The target is an antA/AntB antirepressor family protein from Lachnospiraceae, possibly just one domain of it: MIFYPPSTSDKTPIEIALQIDSDGMTTASKLYAFLELNPSNFASWCRRNITRNKFATENEDYIVFVVSNENFKLGGRPKTDYKLTSEFAKKLSMTGNTEKHEQARDYFIACEQGLKVATTKLQERDDDIQALAQNVNTLV

The starting binder is a nanobody, numbered sequentially along its chain: EVKLVESGGGLVQPGGSLRLSCAASGSISSFDVMGWYRQTPGKQRDLVADILSDGDPYYGDSVKGRFTISRDNTKNTVYLQMNSLKPEDTAVYYCYGLLSDGELYWGQGTQVTVSS

In silico complex, binder last:
């Protein structure tokens, strides 16, 4: 396994890919673009995955908003979008059948395996410290 | 100019039925999502039901089993059959439509009053 030096960002690779902002939020349009889904299906996708989602609560997991200003200058109508919490966006990145969804699932599986490895190494270090402490005590 | 026009609201006794209709007028645009929200004074709008262009319906828990949503895509029209009406169903019912890119259209609202 090749390890890169720590980033200067406190965001994880998936949080960077999902464009999680400083408030811990992204948008449905940003998540949709990351997933590389068909642009003509955005509204129905949001209904199936966000507003119809029985495990998501408006104003807790997502916030409905209107994309503004630039569209008004061009004479377009306001468009509905959704601010998503980091947790909810990560869940949605894993719930589908595209290559991007699979890549997101693989990422989180690797994170869990990484946690197991780190936990094992911490236990080994704790065991070594206990053994050293015991040896020091016997030298008295 | 696309406008959504509701009809079918009114006063009805508890246990009664009403059928709401909402038709798009003006330039024809195919809505990806059509549906209904309702609002009581002093509260936020609640999703009642919506239906996707392929006929896939969704119902809020408080209306499931009593209300039926349907649509006629050739007329850009959505319907809400409301059966077994209760006093708590009293609200202004707003038709809405979403184009595929998220452009949102609202109707003017129609009053539904359930009272003895």
């Amino acid at each position: 396994m090749i390890f890169y030096p720590p980033s200067t960002s406190d965001k994880t690779p998936i949080e960077i890919a999902l464009q999680i902002d400083s408030d811990g939020m992204t948008t449905a349009s940003k998540l949709y673009a990351f997933l590389e889904l068909n642009p003509s299906n955005f509204a129905s996708w949001c209904r199936r995955n966000i507003t119809r989602n029985k495990f998501a609560t408006e104003n807790e997991d997502y916030i409905v908003f209107v994309v503004s200003n630039e569209n008004f200058k061009l004479g377009g109508r306001p468009k509905t979008d959704y601010k998503l919490t980091s947790e909810f966006a990560k869940k949605l990145s894993m719930t589908g059948n595209t290559e991007k969804h699979e890549q997101a699932r693989d990422y989180f599986i690797a994170c869990e395996q990484g946690l197991k490895v780190a936990t094992t190494k911490l236990q080994e270090r704790d065991d070594d410290i206990q053994a050293l402490a015991q040896n020091v005590n016997t030298l008295v | 100019e696309v406008k959504l026009v509701e009809s079918g609201g009114g006063l009805v006794q508890p246990g009664g039925s009403l059928r709401l209709s909402c038709a798009a007028s003006g330039s024809i645009s195919s809505f990806d999502v059509m549906g209904w929200y309702r609002q009581t004074p002093g509260k936020q709008r609640d999703l009642v039901a919506d239906i996707l262009s392929d006929g896939d319906p969704y119902y809020g828990d408080s209306v499931k089993g009593r209300f039926t949503i349907s649509r006629d895509n050739t007329k850009n029209t959505v319907y809400l059959q409301m059966n077994s009406l209760k006093p708590e169903d009293t609200a202004v019912y707003y038709c809405y439509g979403l184009l595929s890119d998220g452009e949102l259209y609202w109707g003017q609202g129609t009053q539904v009053t359930v009272s003895s």

All structures and effects on binding here are computational calls from a structure prediction model, not measurements.

## Mutant 1: position 104

The first swap is L to K at position 104 in the binder's CDR3, and the predicted verdict is strongly detrimental. L104 hydrogen-bonds through its backbone to target R77. Lysine brings a positive charge near that basic loop, but the model cannot place the mutant reliably, so the cause is uncertain. The starting sequence remains the working design.

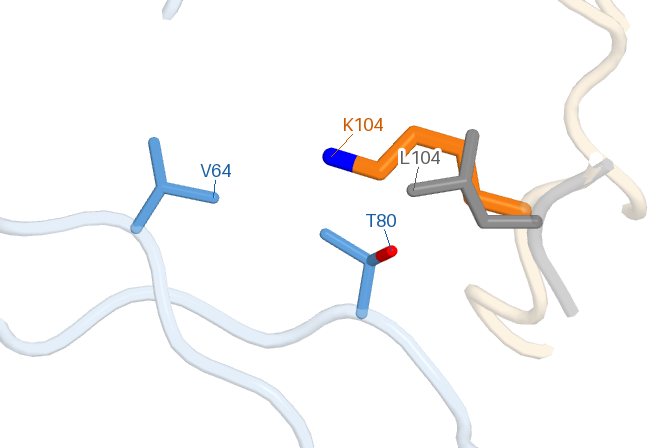
L to K at 104, overlaid on the earlier pose near target V64 and T80, with the old side chain gray, the new one orange and target residues blue. Dashes in these pictures mark polar contacts in a single prediction; some don't hold up in repeat predictions, and the text doesn't count them.

## Mutant 2: position 96

When Y to L at position 96 in CDR3 is modeled, the complex is stabilized. The tyrosine packs against target R47 and hydrogen-bonds to it, whereas leucine only grazes it. Binder Y37 now hydrogen-bonds to R47 instead, while binder E103 loses its packing on target K79. Removing the ring may let R47 settle with a different partner. L96 joins the working design.

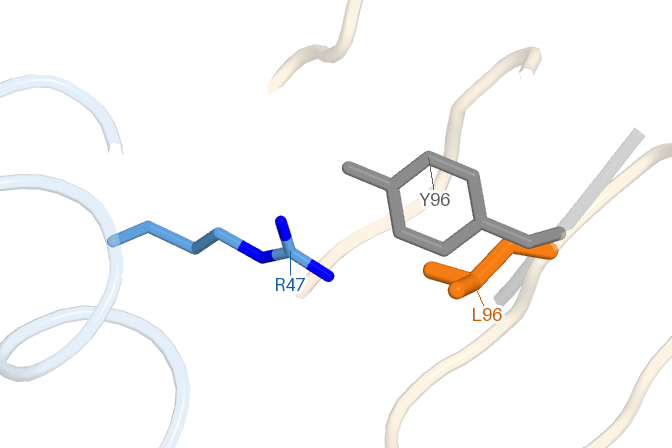
Y to L at 96, beside target R47.

## Mutant 3: positions 33, 56, 96 and 101

With V to L at position 33, D to E at 56, L to W at 96 and D to W at 101, the predicted interface is far worse than the working design's. Binder V33 lies against target A43 and R47, L96 borders R47, D56 forms salt bridges with R48 and R52, and D101 forms one with K79. Every swap adds bulk, but no dependable pose emerges and none can be singled out. The set is dropped.

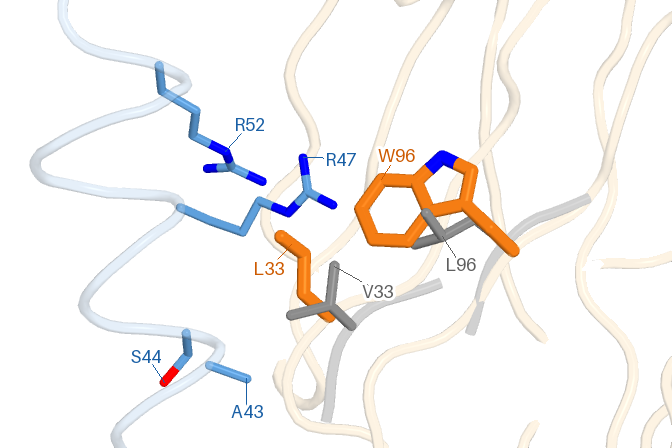
V to L at 33 and L to W at 96, overlaid on the earlier pose with target A43, S44, R47 and R52.

## Mutant 4: position 103

For E to Y at position 103 in CDR3, the computed verdict is inconsequential. The glutamate packs on target R77, and the tyrosine reaches both R77 and K79. However, binder D101 loses its salt bridge to K79, and binder L104 its backbone hydrogen bond to R77. Gains and losses may cancel, and E103 stays.

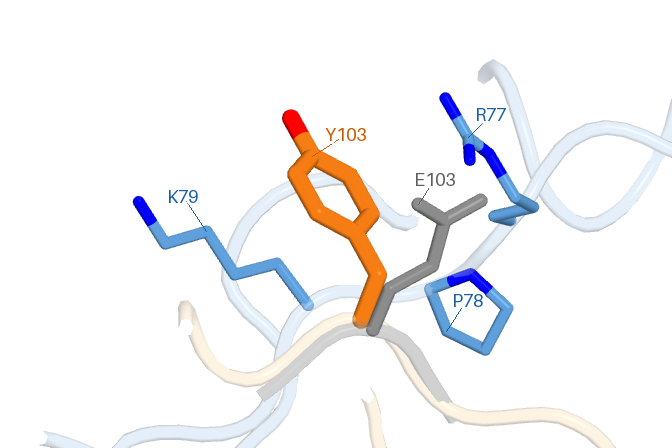
E to Y at 103, with target R77, P78 and K79.

## Mutant 5: position 101

Modeling D to W at position 101 alone gives a more stable complex. This CDR3 residue trades its salt bridge with target K79 for packing on target Y32, P39 and F42, a nonpolar patch that suits an indole ring. Binder E1 also gains a salt bridge to target R77, and binder D32 and V33 gain packing on target A43 and S44, respectively. Together these plausibly outweigh the lost charge pair. W101 is carried forward.

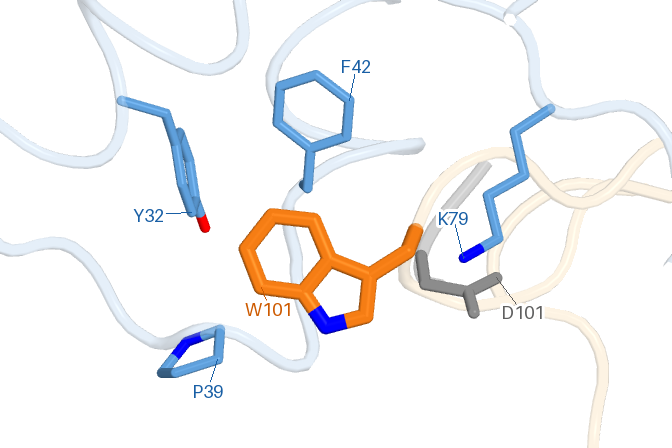
D to W at 101, with target Y32, P39, F42 and K79.

## Mutant 6: position 53

With S to N at position 53 in CDR2, predicted binding is about equal to the working design's. Neither small polar residue makes a lasting contact with the target, which probably explains the indifference. S53 stays.

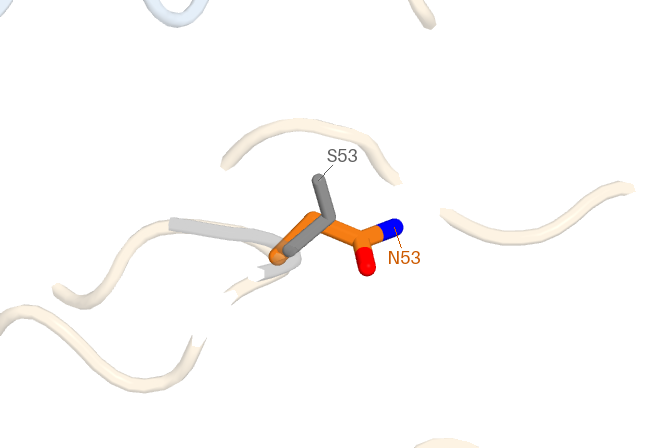
S to N at 53, with no target residue close enough to draw.

## Mutant 7: position 98

The swap L to E at position 98 in CDR3 is predicted to be strongly detrimental. Leucine packs on target A43, and glutamate puts a charge at that nonpolar contact. It may go uncompensated in this sequence, though there is no trustworthy pose to check. The working design keeps L98.

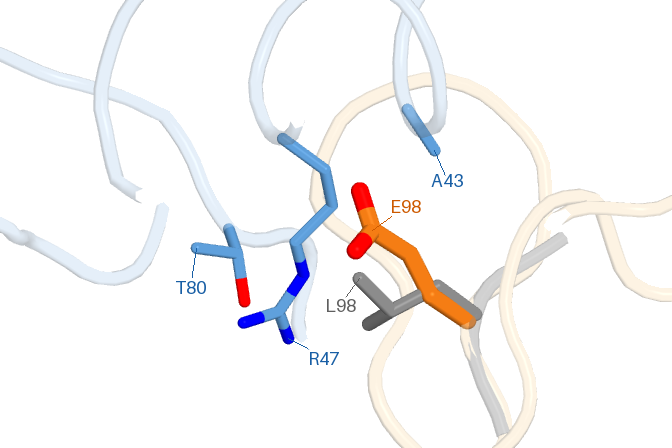
L to E at 98, overlaid on the earlier pose with target A43, R47 and T80.

## Mutant 8: position 102

When G to L at position 102 is modeled, the complex is greatly destabilized, with no clear placement of the binder. The glycine makes a backbone-to-backbone hydrogen bond with target T80, on a strand. CDR3 as currently arranged may lack room for a side chain here. G102 stays.

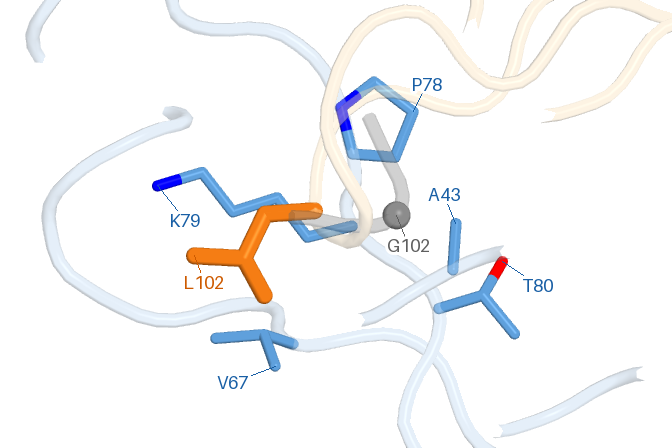
G to L at 102, overlaid on the earlier pose with target A43, V67, P78, K79 and T80.

## Mutant 9: position 96

With L to I at position 96, the modeled interface is likely worse than the working design's. Both isomers only brush target R47, and the one contact lost is binder E103's packing on target K79. That does little to explain the drop, although isoleucine's branch near the backbone could shift the base of CDR3. L96 stays.

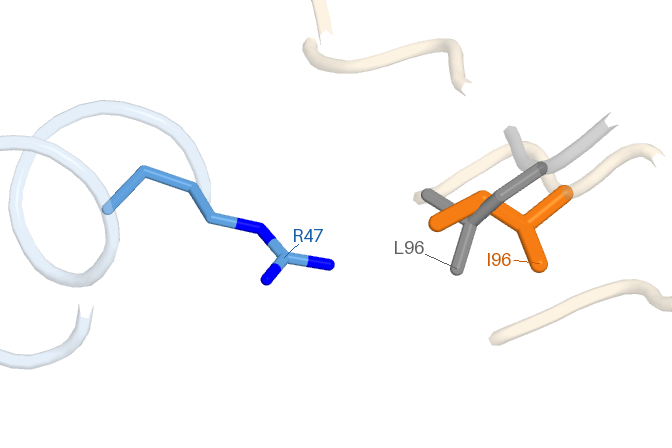
L to I at 96, beside target R47.

## Mutant 10: position 100

For S to Y at position 100 in CDR3, the predicted verdict is detrimental. Serine packs on target S40 and hydrogen-bonds to its backbone, while its own backbone bonds to those of target F42 and A43. Tyrosine adds packing on P39 but keeps only the A43 hydrogen bond. Binder V33 also loses target S44, and binder W101 loses target Y32. The small residue seems to seat the loop better, and it stays.

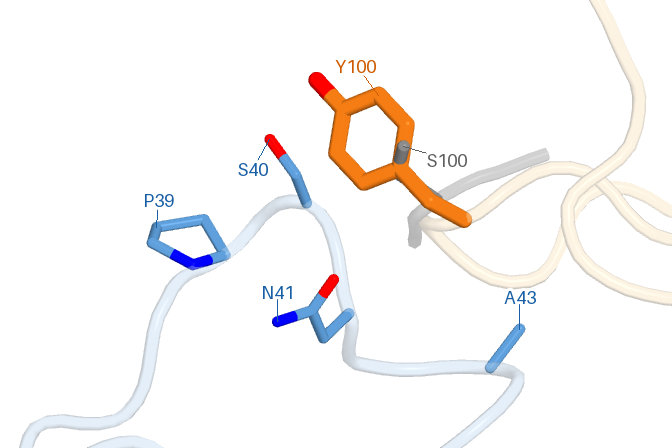
S to Y at 100, with target P39, S40, N41 and A43.

## Mutant 11: positions 32, 50, 58 and 102

When D to I at position 32, D to Y at 50, Y to K at 58 and G to W at 102 are modeled together, the complex is severely destabilized. The swaps remove side chains that hydrogen-bond to target S44 (D32), pair with R47 and R52 (D50) and pack on R52 (Y58), and they add bulk beside T80. The pose is unresolved and the blame cannot be divided. None is kept.

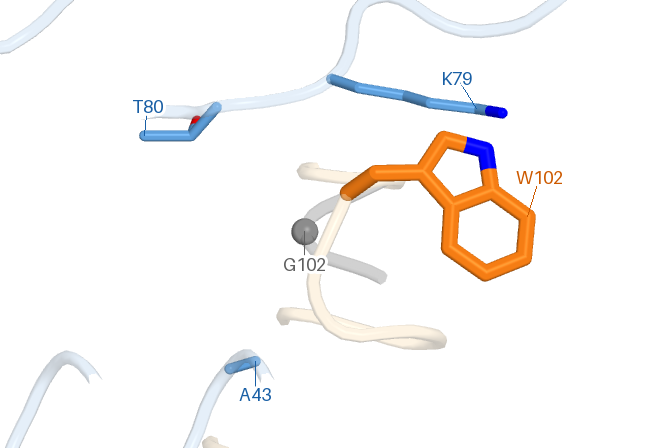
G to W at 102, overlaid on the earlier pose with target A43, K79 and T80.

## Mutant 12: position 102

With G to Y at position 102, predicted binding falls far below the working design's. As with leucine, no convincing pose appears, so the fate of the backbone bond to target T80 is unknown. Again, this arrangement of CDR3 seems unable to take the bulk, and G102 stays.

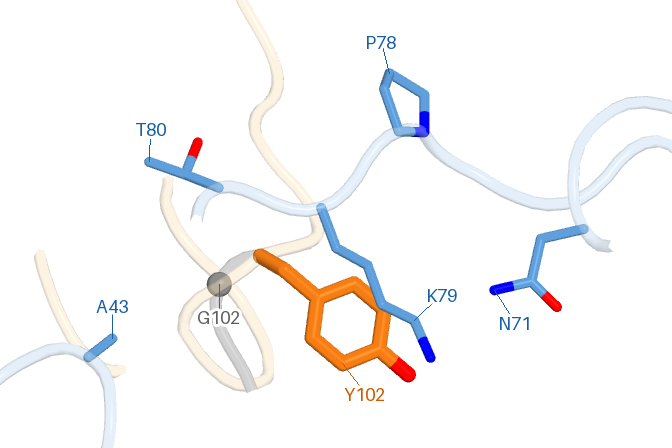
G to Y at 102, overlaid on the earlier pose with target A43, N71, P78, K79 and T80.

## Mutant 13: position 52

The computed verdict on L to W at position 52 in CDR2 is strongly detrimental. Leucine nestles against target S44, R47, R48 and R52, along one face of a helix. Tryptophan is probably too large for that space, though the model offers no reliable complex to inspect. L52 stays.

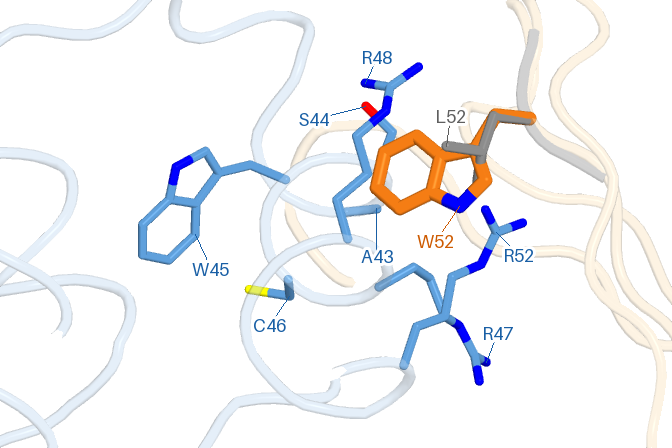
L to W at 52, overlaid on the earlier pose with target A43 through R48, and R52.

## Mutant 14: position 33

Modeling V to A at position 33 in CDR1 greatly destabilizes the complex. Valine packs on target A43, S44 and R47, whereas alanine reaches only R47. Binder E1 loses its salt bridge to target R77, L52 its packing on target S44, and S100 its backbone bond to target F42. New contacts from binder Q44, L98 and G102 do not compensate. V33 appears to brace the binder against the helix, and it stays.

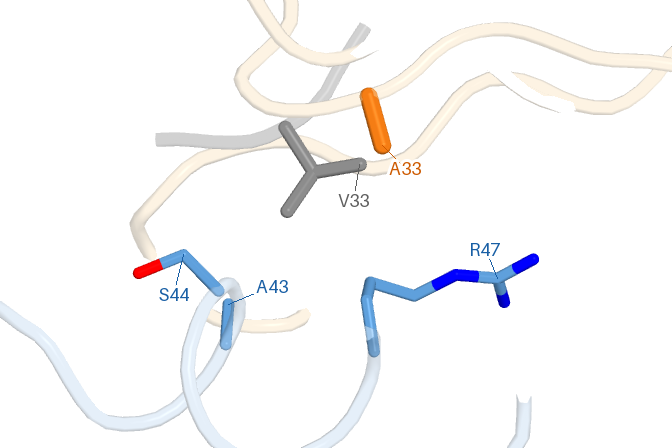
V to A at 33, with target A43, S44 and R47.

## Mutant 15: position 104

With L to I at position 104, the predicted interface roughly matches the working design's. Isoleucine keeps the backbone hydrogen bonds to target R77 and P78 and adds packing on V66, P78, K79 and T80, while binder E103 loses its packing on K79. More contacts need not mean a better design. L104 stays.

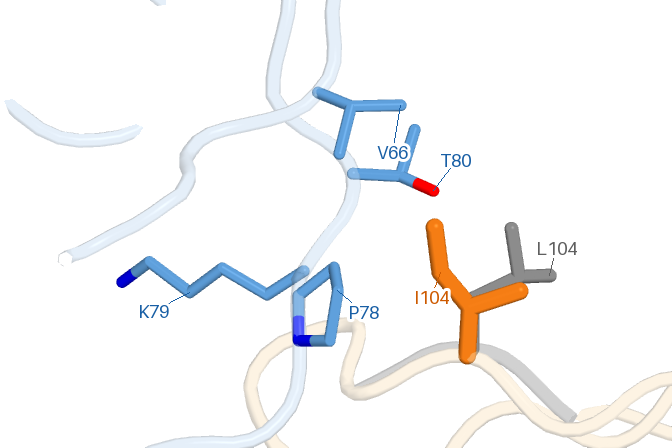
L to I at 104, with target V66, P78, K79 and T80.

## Mutant 16: position 58

The swap Y to K at position 58 in CDR2 is predicted to be detrimental. Both residues pack on target R52, so the contacts alone do not explain it. An aromatic ring is probably a better neighbor for arginine than another positive charge. Y58 stays.

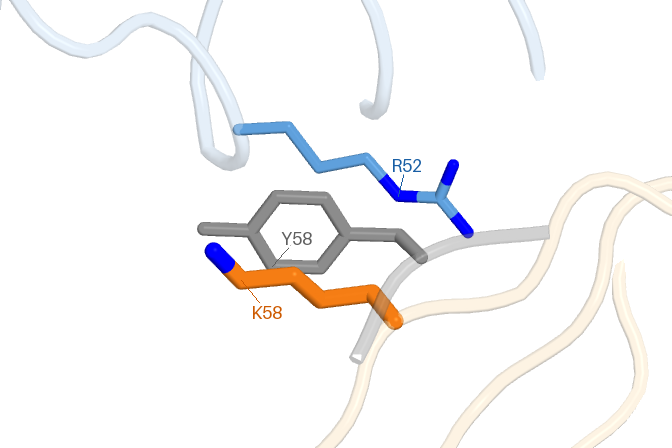
Y to K at 58, beside target R52.

## Mutant 17: positions 98, 101, 102 and 104

When L to E at position 98, W to D at 101, G to L at 102 and L to K at 104 are modeled together, the complex is stabilized. E98 keeps the packing on target A43 and adds a salt bridge to R47. D101 leaves the nonpolar patch to pair with target K73 and K79. L102 exchanges glycine's backbone bond for packing on target F42, A43, C46, T80 and Y82. K104 hydrogen-bonds to T80, giving up the backbone bonds to R77 and P78. Three binder contacts also go: E1 with target R77, V33 with S44, and Y37 with R47.

Three of these swaps fare very badly alone, and the fourth undoes an earlier gain. The likely reading is that CDR3 rearranges as a unit, perhaps with L102 taking over nonpolar anchoring from W101. No single swap can take the credit, and all four are kept.

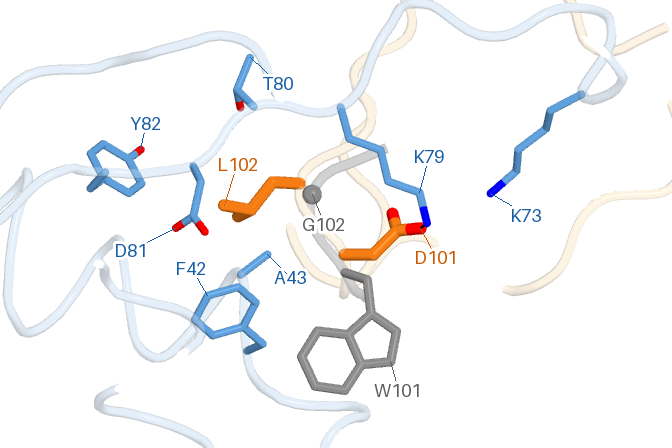
G to L at 102 and W to D at 101, with target F42, A43, K73, K79, T80, D81 and Y82.

## What the predictions favor

Mutant 17 is the best design overall, predicted to bind far better than the start, with moderate confidence in its interface. It differs from the start by L96, E98, L102 and K104: EVKLVESGGGLVQPGGSLRLSCAASGSISSFDVMGWYRQTPGKQRDLVADILSDGDPYYGDSVKGRFTISRDNTKNTVYLQMNSLKPEDTAVYYCLGELSDLEKYWGQGTQVTVSS

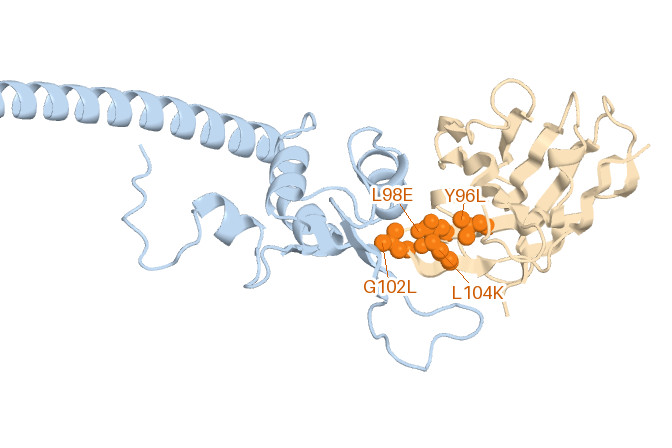
The final complex, with the target pale blue, the binder pale orange and side chains that differ from the start as orange spheres.

The predictions favor acidic side chains facing the target's basic surface. Binder D50, D54, D56 and E98 pair with the helical arginines R47, R48 and R52, and D101 pairs with target K73 and K79. Binder D32 hydrogen-bonds to target A43 and S44. Moderately sized hydrophobic residues, V33 and L52, sit against the helix, with aromatic Y58 on target R52. Leucine does best at binder position 96, and small, polar S100 suits the target loop around S40. L102 packs between the target's helix and strand, but is favored only within the jointly changed CDR3.

The predictions argue against shrinking V33, putting large rings at 52 or 100, placing lysine at 58, and introducing E98, L102 or K104 singly. The swaps tried at 53 and 103 make little difference. In this CDR3, what a side chain is worth appears to depend on its neighbors.